A proline sits in a strand on the surface of the ribosome maturation factor RimM from Entomoplasmataceae, with leucines and a phenylalanine close by. This greasy patch, edged by polar residues and the start of the chain, is the site for an 85-residue minibinder.

The target sequence, which may be one domain of the protein: MNLEKDLLSIGTIVNTFGTKGFVKVVLNKEIEVINELSTIKLLFVKNISKSLQPLQIEKVEFKNEILLLKFVDLNEINHVIKFKGLQIYSLTSDRVFKYKPMMTSYKVIYNEEIGKILEAFNNGAHDVIKISLNSQKAFWVPLVDVYFKKIDHEKQVIVLKNLEELK

The starting binder: DDDDDDDARRLFAKIIRFLLRIMRRFRRSMKNGGLNEEDRREFADLVLAFLKMLIRQIRRALRRRGRREDFEDDEDRRRRRRRRR

The predicted pose of the binder on its target:
Amino acid sequence: MNLEKDLLSIGTIVNTFGTKGFVKVVLNKEIEVINELSTIKLLFVKNISKSLQPLQIEKVEFKNEILLLKFVDLNEINHVIKFKGLQIYSLTSDRVFKYKPMMTSYKVIYNEEIGKILEAFNNGAHDVIKISLNSQKAFWVPLVDVYFKKIDHEKQVIVLKNLEELK
Amino acid sequence: DDDDDDDARRLFAKIIRFLLRIMRRFRRSMKNGGLNEEDRREFADLVLAFLKMLIRQIRRALRRRGRREDFEDDEDRRRRRRRRR
Repeated sequence: MNLEKDLLSIGTIVNTFGTKGFVKVVLNKEIEVINELSTIKLLFVKNISKSLQPLQIEKVEFKNEILLLKFVDLNEINHVIKFKGLQIYSLTSDRVFKYKPMMTSYKVIYNEEIGKILEAFNNGAHDVIKISLNSQKAFWVPLVDVYFKKIDHEKQVIVLKNLEELK
Repeated sequence: DDDDDDDARRLFAKIIRFLLRIMRRFRRSMKNGGLNEEDRREFADLVLAFLKMLIRQIRRALRRRGRREDFEDDEDRRRRRRRRR
């Protein structure tokens, strides 16, 4: 069942925490927290059989890039140890998390050229990337509709256009 | 207690909307007779998991209501009934 539009993989449950049913979650590097974590009421895990299991969330804490979760009615280590190693998912519609890939790990495509992203930053209005095509001199490209056709986060590729004026 | 009921309703509504989105997508994906067996089983398992979660929610709500009645907030309960409307 393809749920890529409805669910966002946010991280992995790496261990239990304490004796009261908390777990530690390490967020994926590509995930950004964009809203208050206290609004989270529902998350999902995929068990070994690949069945999704919804989990009602009682408490969320975030410190040092570690997410601590307490699930409703799961109050002991024995209730949650089975989740160790499982990926955890958020509803995309909750808008608490979003995919924010490290753009320097992306490749760029311009016409038939493949290039690399050397630097990236957000200037407050748009993302701006410094790219090198075929080892040519690097230059900056604002990621606005004039200059890109598509950002494919699954393949980690940005398809660019209209770059001749920026070179 | 009214806030708890609203939270449960919002969670339930969220679950329903999520399930309905999946069902609509499955209808659109149907080719020559509908969903494959694995997708049907995965969806059924998900619905069952949500039902189990809902049953726990209802049991918690009933326990909270019973506990309040046992400990008495009888005057608060009477005041709320009289102020209703």

Every structure and every change in binding here comes from a computer model, and nothing has been measured. The binder uses two helices. The first lies against the target's Leu3, Asp6, Leu91 and Asp94, while the second runs from the target's Met1 across that proline, Pro54, and on to Asp73. Each mutant is built on the best design so far and compared with it, and mutations always refer to the binder.

Put simply, L46F is predicted to make this binder stick to the target far less tightly. The binder's Leu46, on the second helix, rests against the target's Leu52. With phenylalanine there, the model finds no convincing way to dock the two proteins. A rigid ring may be too bulky for the space, and leucine stays.

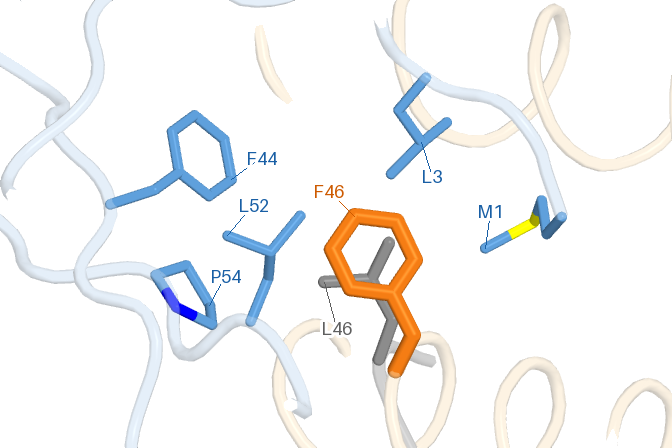
L46F near the target's Met1, Leu3, Phe44, Leu52 and Pro54, with the old side chain in gray, the new one in orange and target residues in blue. Throughout, dashed lines are the polar contacts of just the one model drawn; a bond that most other predictions lack is treated as absent in the text.

Upon F18I/F50L/Q57N, the modelled complex forms more readily. On the first helix, Phe18 touches the target's Asp6, Leu7, Phe44 and Leu91, whereas Ile18 keeps only Leu91. On the second, Leu50 holds on to the target's Pro54 but gives up its Leu42 and Phe44, and Asn57 preserves the hydrogen bond to the target's Gln56. The lost contacts don't explain the gain, though smaller side chains might let the helices settle more comfortably. All three mutations carry forward, with no way to divide the credit.

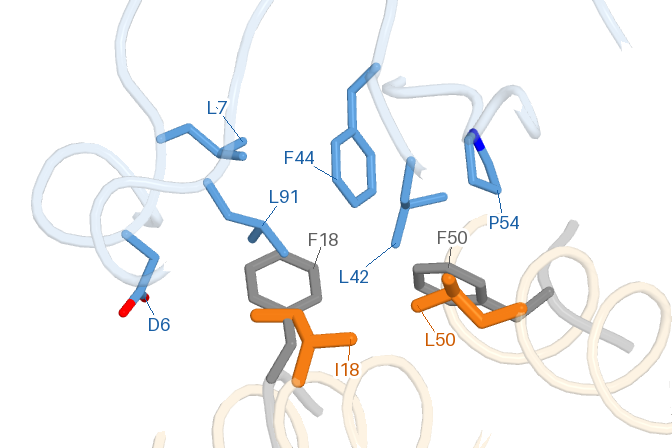
F18I and F50L with the target's Asp6, Leu7, Leu42, Phe44, Pro54 and Leu91.

If we introduce F26E/L50T, we can expect much looser binding. The binder's Phe26 has no lasting contact with the target at this stage, but its Leu50 lies on the target's Pro54. The mutant has no reliable docked arrangement. A short, polar threonine may cover the proline poorly, or glutamate may unsettle the first helix. Neither is kept.

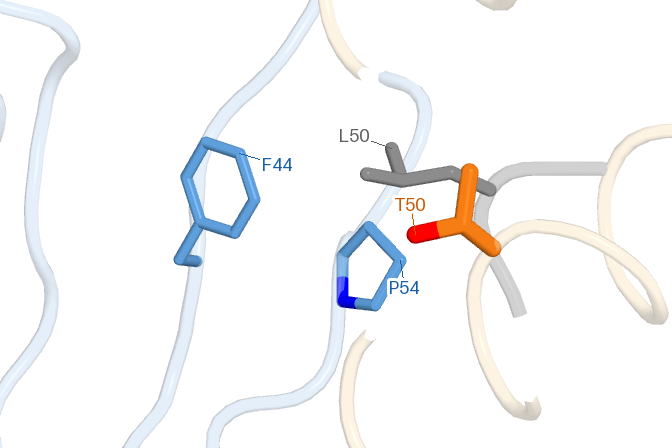
L50T beside the target's Phe44 and Pro54.

The binder with K14H should bind less avidly than the best design so far. Lys14, on the first helix, forms a salt bridge with the target's Asp94 and leans on its Leu42 and Leu91. Histidine manages only a hydrogen bond to Asp94. Being shorter and mostly uncharged, it is probably a poorer partner for the acid, so lysine remains.

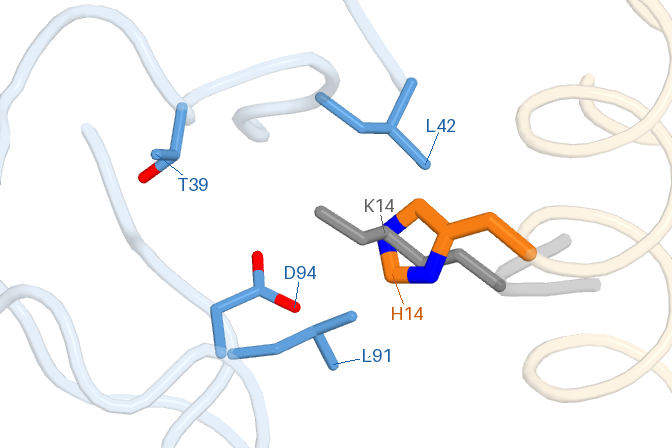
K14H among the target's Thr39, Leu42, Leu91 and Asp94.

Versus the best design so far, E42R is predicted to bind better. The binder's Glu42, on the second helix, only grazes the target's Ser49, Lys50 and Ser51. Arginine hydrogen bonds to the Ser49 backbone and lies along the other two, and the binder's neighboring Arg41 reaches that backbone too. Charge alone would favor glutamate beside a lysine, so reach and hydrogen bonding seem to matter more here. E42R joins the design.

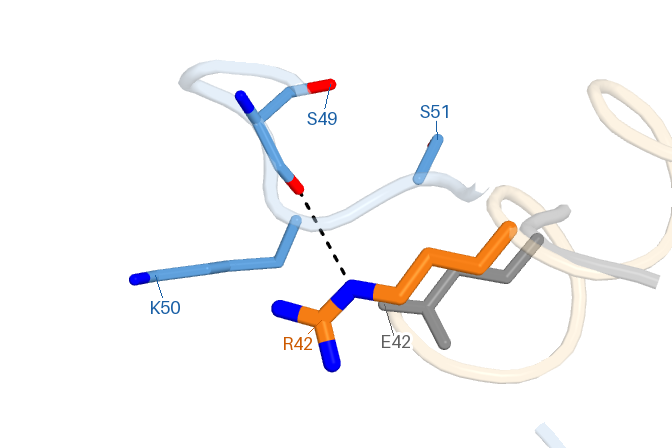
E42R alongside the target's Ser49, Lys50 and Ser51.

With L46V in place, the binder is expected to hold the target about as before. Valine keeps the contact with the target's Leu52 and loses one with Leu3, while the binder's Leu50 picks up the target's Phe44. Position 46 apparently tolerates shrinking much better than it tolerates a ring. With no clear gain, leucine stays.

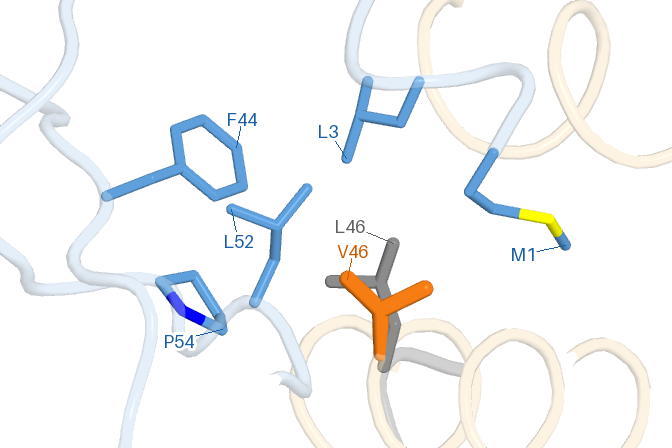
L46V with the target's Met1, Leu3, Phe44, Leu52 and Pro54.

R25D/F43Y makes the binder stick more tightly in the model. On the first helix, Asp25 gives up arginine's salt bridge with the target's Asp6, but keeps the hydrogen bond to the Asn2 backbone and nestles against that residue. The binder's Arg21, already paired with Asp6, now also hydrogen bonds to Asn2 through both backbone and side chain, and touches Leu3. Tyr43 rests on the target's Met1 as phenylalanine did. The richer network around Arg21 may be the benefit, though neither mutation is tested alone. Both are kept.

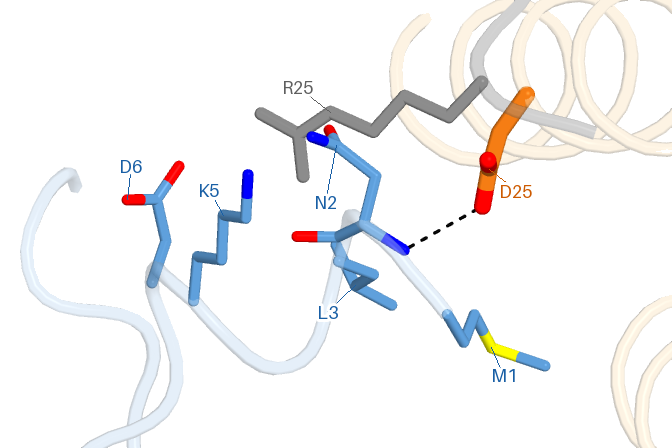
R25D near the target's Met1, Asn2, Leu3, Lys5 and Asp6.

With D7K/L11Q/R21K, the predicted complex forms less readily. All three are on the first helix. Position 7 hardly meets the target either way, and Gln11 trades leucine's contact with the target's Gln56 for a hydrogen bond to its Lys41 backbone. Lys21 retains the Asp6 salt bridge but loses Asn2 and Leu3. Lysine lacks arginine's broad, forked tip, which is a plausible part of the cost. The set is dropped.

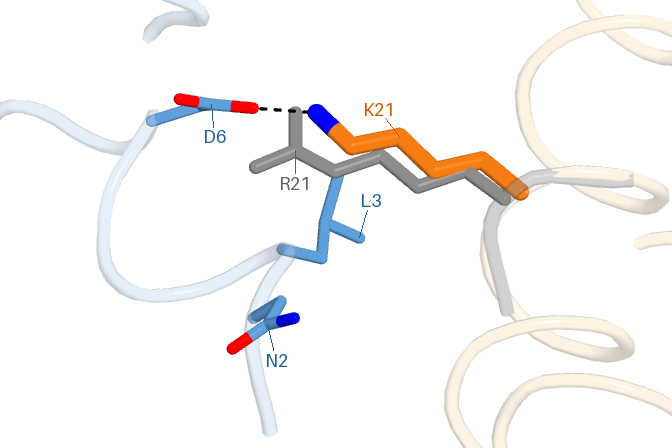
R21K facing the target's Asn2, Leu3 and Asp6.

Introduce D25L/R42W, and the computed binding becomes much looser. Leucine's side chain cannot hydrogen bond, and both the binder's position 25 and its Arg21 lose their bonds to the target's Asn2. Trp42 leaves the target's Ser49 but finds Leu3, Ser51, Leu52 and the Lys50 backbone. Those new contacts seem not to make up for the broken polar network, and neither mutation is retained.

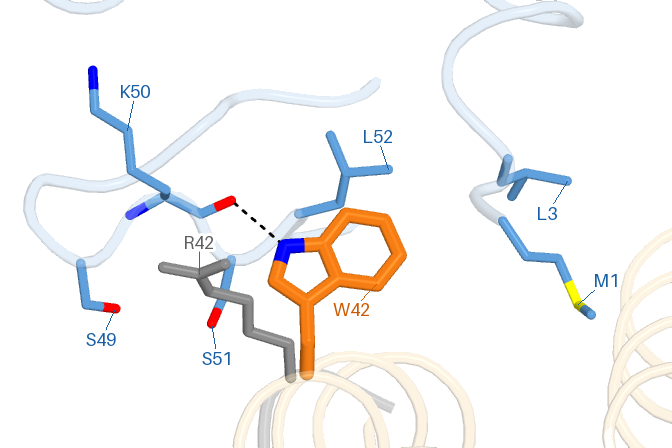
R42W with the target's Met1, Leu3, Ser49, Lys50, Ser51 and Leu52.

The F71N mutant should bind about as avidly as the best design so far. This position lies far along the second helix, where neither side chain makes steady contact with the target. The mutation is left behind.

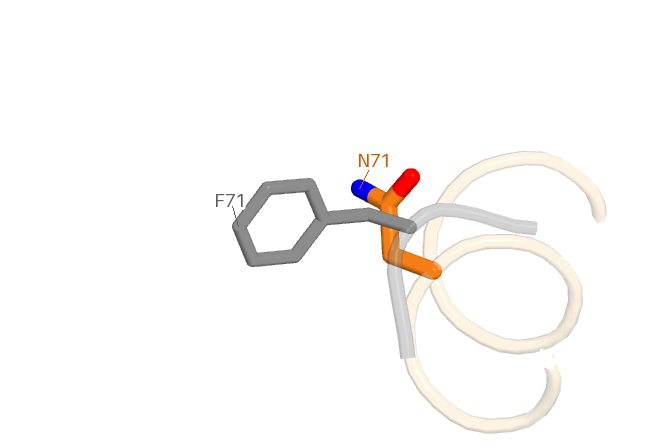
F71N, with no target residue close enough to be drawn.

Next to the best design so far, L11I is predicted to bind about equally well. The binder's Leu11 sits against the target's Gln56, while isoleucine just brushes Gln56 and Lys41. This suggests that close packing here contributes little. Leucine stays.

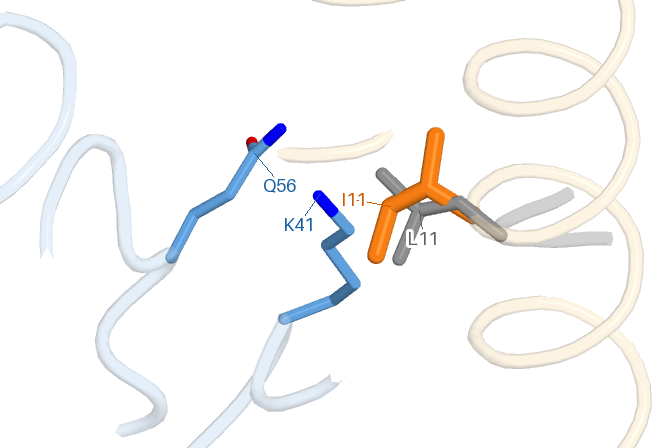
L11I near the target's Lys41 and Gln56.

Once R21K/D45E/N57D goes in, the modelled binder holds the target far more loosely. Lys21 again keeps only the target's Asp6, and the binder's Asp25 loses its bond to the Asn2 backbone. On the second helix, Glu45 reproduces aspartate's hydrogen bond to the target's Ser51, but Asp57 loses the one to Gln56, perhaps because it lacks asparagine's donor group. Weakening both ends of the interface could explain the steep fall. None of these carries forward.

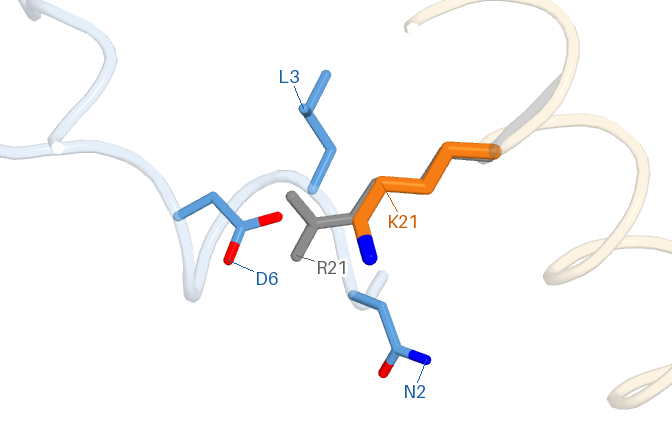
R21K with the target's Asn2, Leu3 and Asp6.

In short, R21A/R41L/R42F is expected to make the binder stick less tightly. Ala21 touches the target's Met1 but abandons Asn2, Leu3 and Asp6. The binder's position 41 has no lasting contact before or after. Phe42 lies on the target's Ser51 and Leu52 but cannot hydrogen bond to Ser49. Greasy contacts again appear a poor trade for polar ones, so the arginines stay.

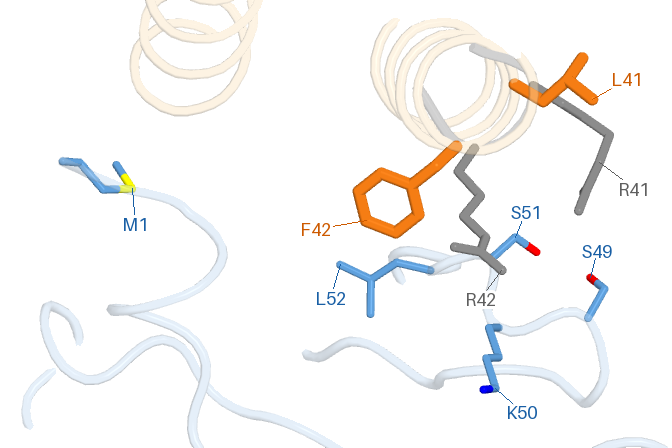
R42F and R41L beside the target's Met1, Ser49, Lys50, Ser51 and Leu52.

Upon K14E, the complex is predicted to form less readily. The binder's salt bridge to the target's Asp94 gives way to two negative charges side by side. Together with the histidine result, this points to a preference for positive charge at position 14, and lysine is kept.

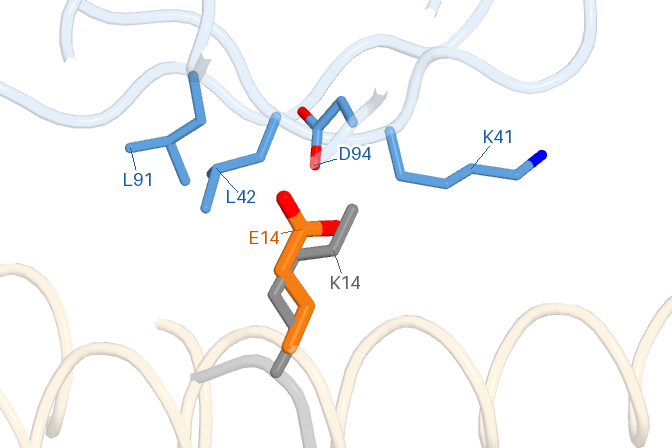
K14E among the target's Lys41, Leu42, Leu91 and Asp94.

If we make N36S/D70P, the model shows roughly steady binding. Position 36 is in the binder's connecting loop and position 70 is far down its second helix, and neither holds the target before or after. Proline can disrupt a helix, but this one may be too remote to matter. The pair is not adopted.

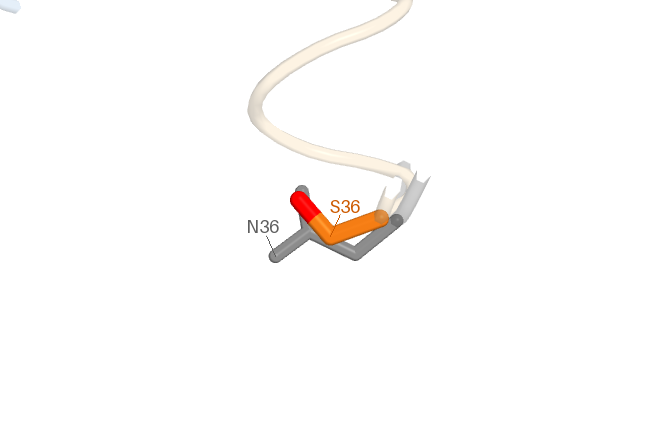
N36S, with no target residue near enough to be drawn.

The binder with R21K/I22E/Y43R should bind less avidly than the best design so far. Glu22 gains a hydrogen bond to the backbone of the target's Leu3, which isoleucine scarcely reached. However, Lys21 and Asp25 both let go of the target's Asn2, and Arg43 loses tyrosine's contact with Met1. The losses around the start of the target chain probably outweigh the new bond, and the mutant is set aside.

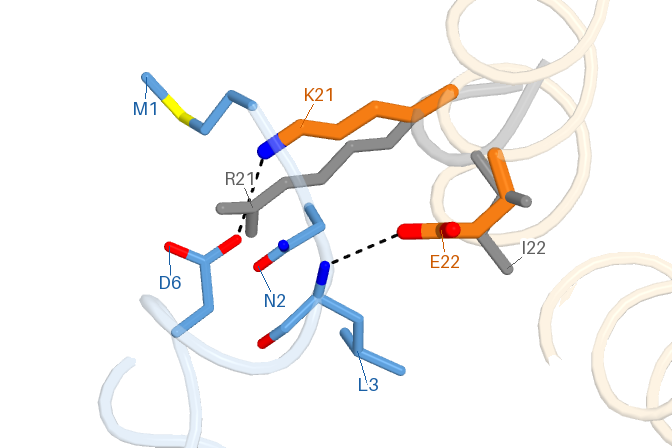
R21K and I22E near the target's Met1, Asn2, Leu3 and Asp6.

Against the best design so far, D25E/R42Q/M53L is computed to bind worse. Glu25 still bonds to the target's Asn2 backbone, though the binder's Arg21 loses one of its bonds to that residue. Gln42 stays against the target's Lys50 and Ser51 but misses Ser49. The binder's flexible Met53 spans the target's Leu42, Pro54, Leu55 and Gln56, whereas branched leucine touches only Pro54. Any of these losses could contribute, and none of the mutations is kept.

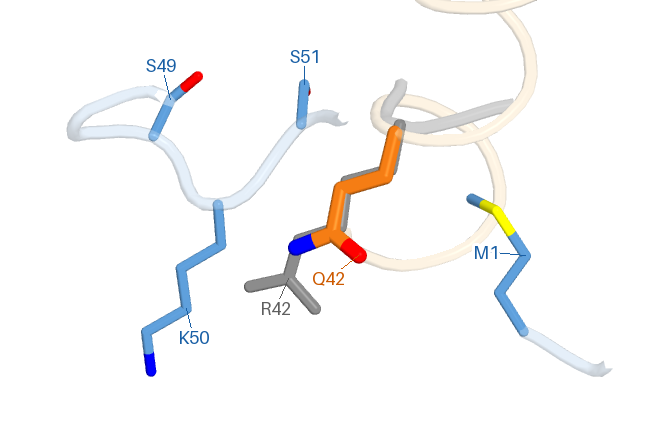
R42Q with the target's Met1, Ser49, Lys50 and Ser51.

The best design overall carries F18I/R25D/E42R/F43Y/F50L/Q57N. It is predicted to bind far better than the starting binder, with a confidently modelled interface.

Its sequence: DDDDDDDARRLFAKIIRILLRIMRDFRRSMKNGGLNEEDRRRYADLVLALLKMLIRNIRRALRRRGRREDFEDDEDRRRRRRRRR

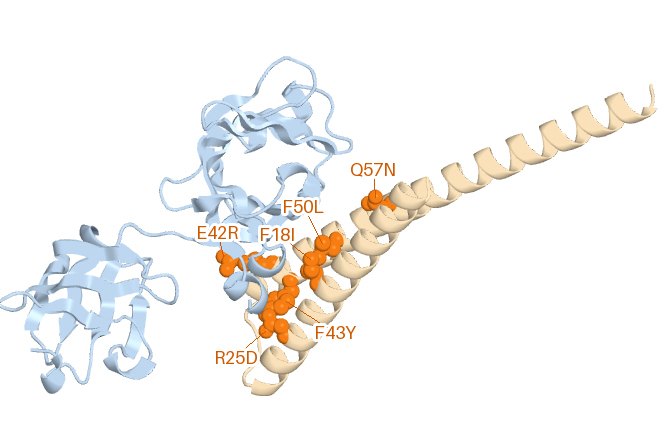
The final complex, with the target in pale blue, the binder in pale orange and the side chains that differ from the start as orange spheres.

For this target, the predictions favor a modestly sized hydrophobic center. The binder's Leu46, Ala49, Leu50 and Met53 gather around the target's Pro54, while its Ile18 meets Leu3 and Leu91 and its Tyr43 covers Met1. Position 46 accepts leucine or valine, but phenylalanine is best avoided.

Around that center, they favor well-placed polar side chains. The clearest cases, each tested alone, are a positive Lys14 opposite the target's Asp94 and a long, hydrogen-bonding Arg42 at its Ser49 backbone. The binder's Arg21 and Asp25 grip the target's Asn2, with Arg21 also pairing with Asp6. Every mutant that replaces Arg21 fares worse, although each carries other mutations too. Asp45, Asn57 and Arg60 complete the rim against the target's Ser51, Gln56 and Asp73. The predictions argue against an acid at position 14 and against trading these hydrogen bonds for greasy bulk, and they show little to gain from changes far from the interface.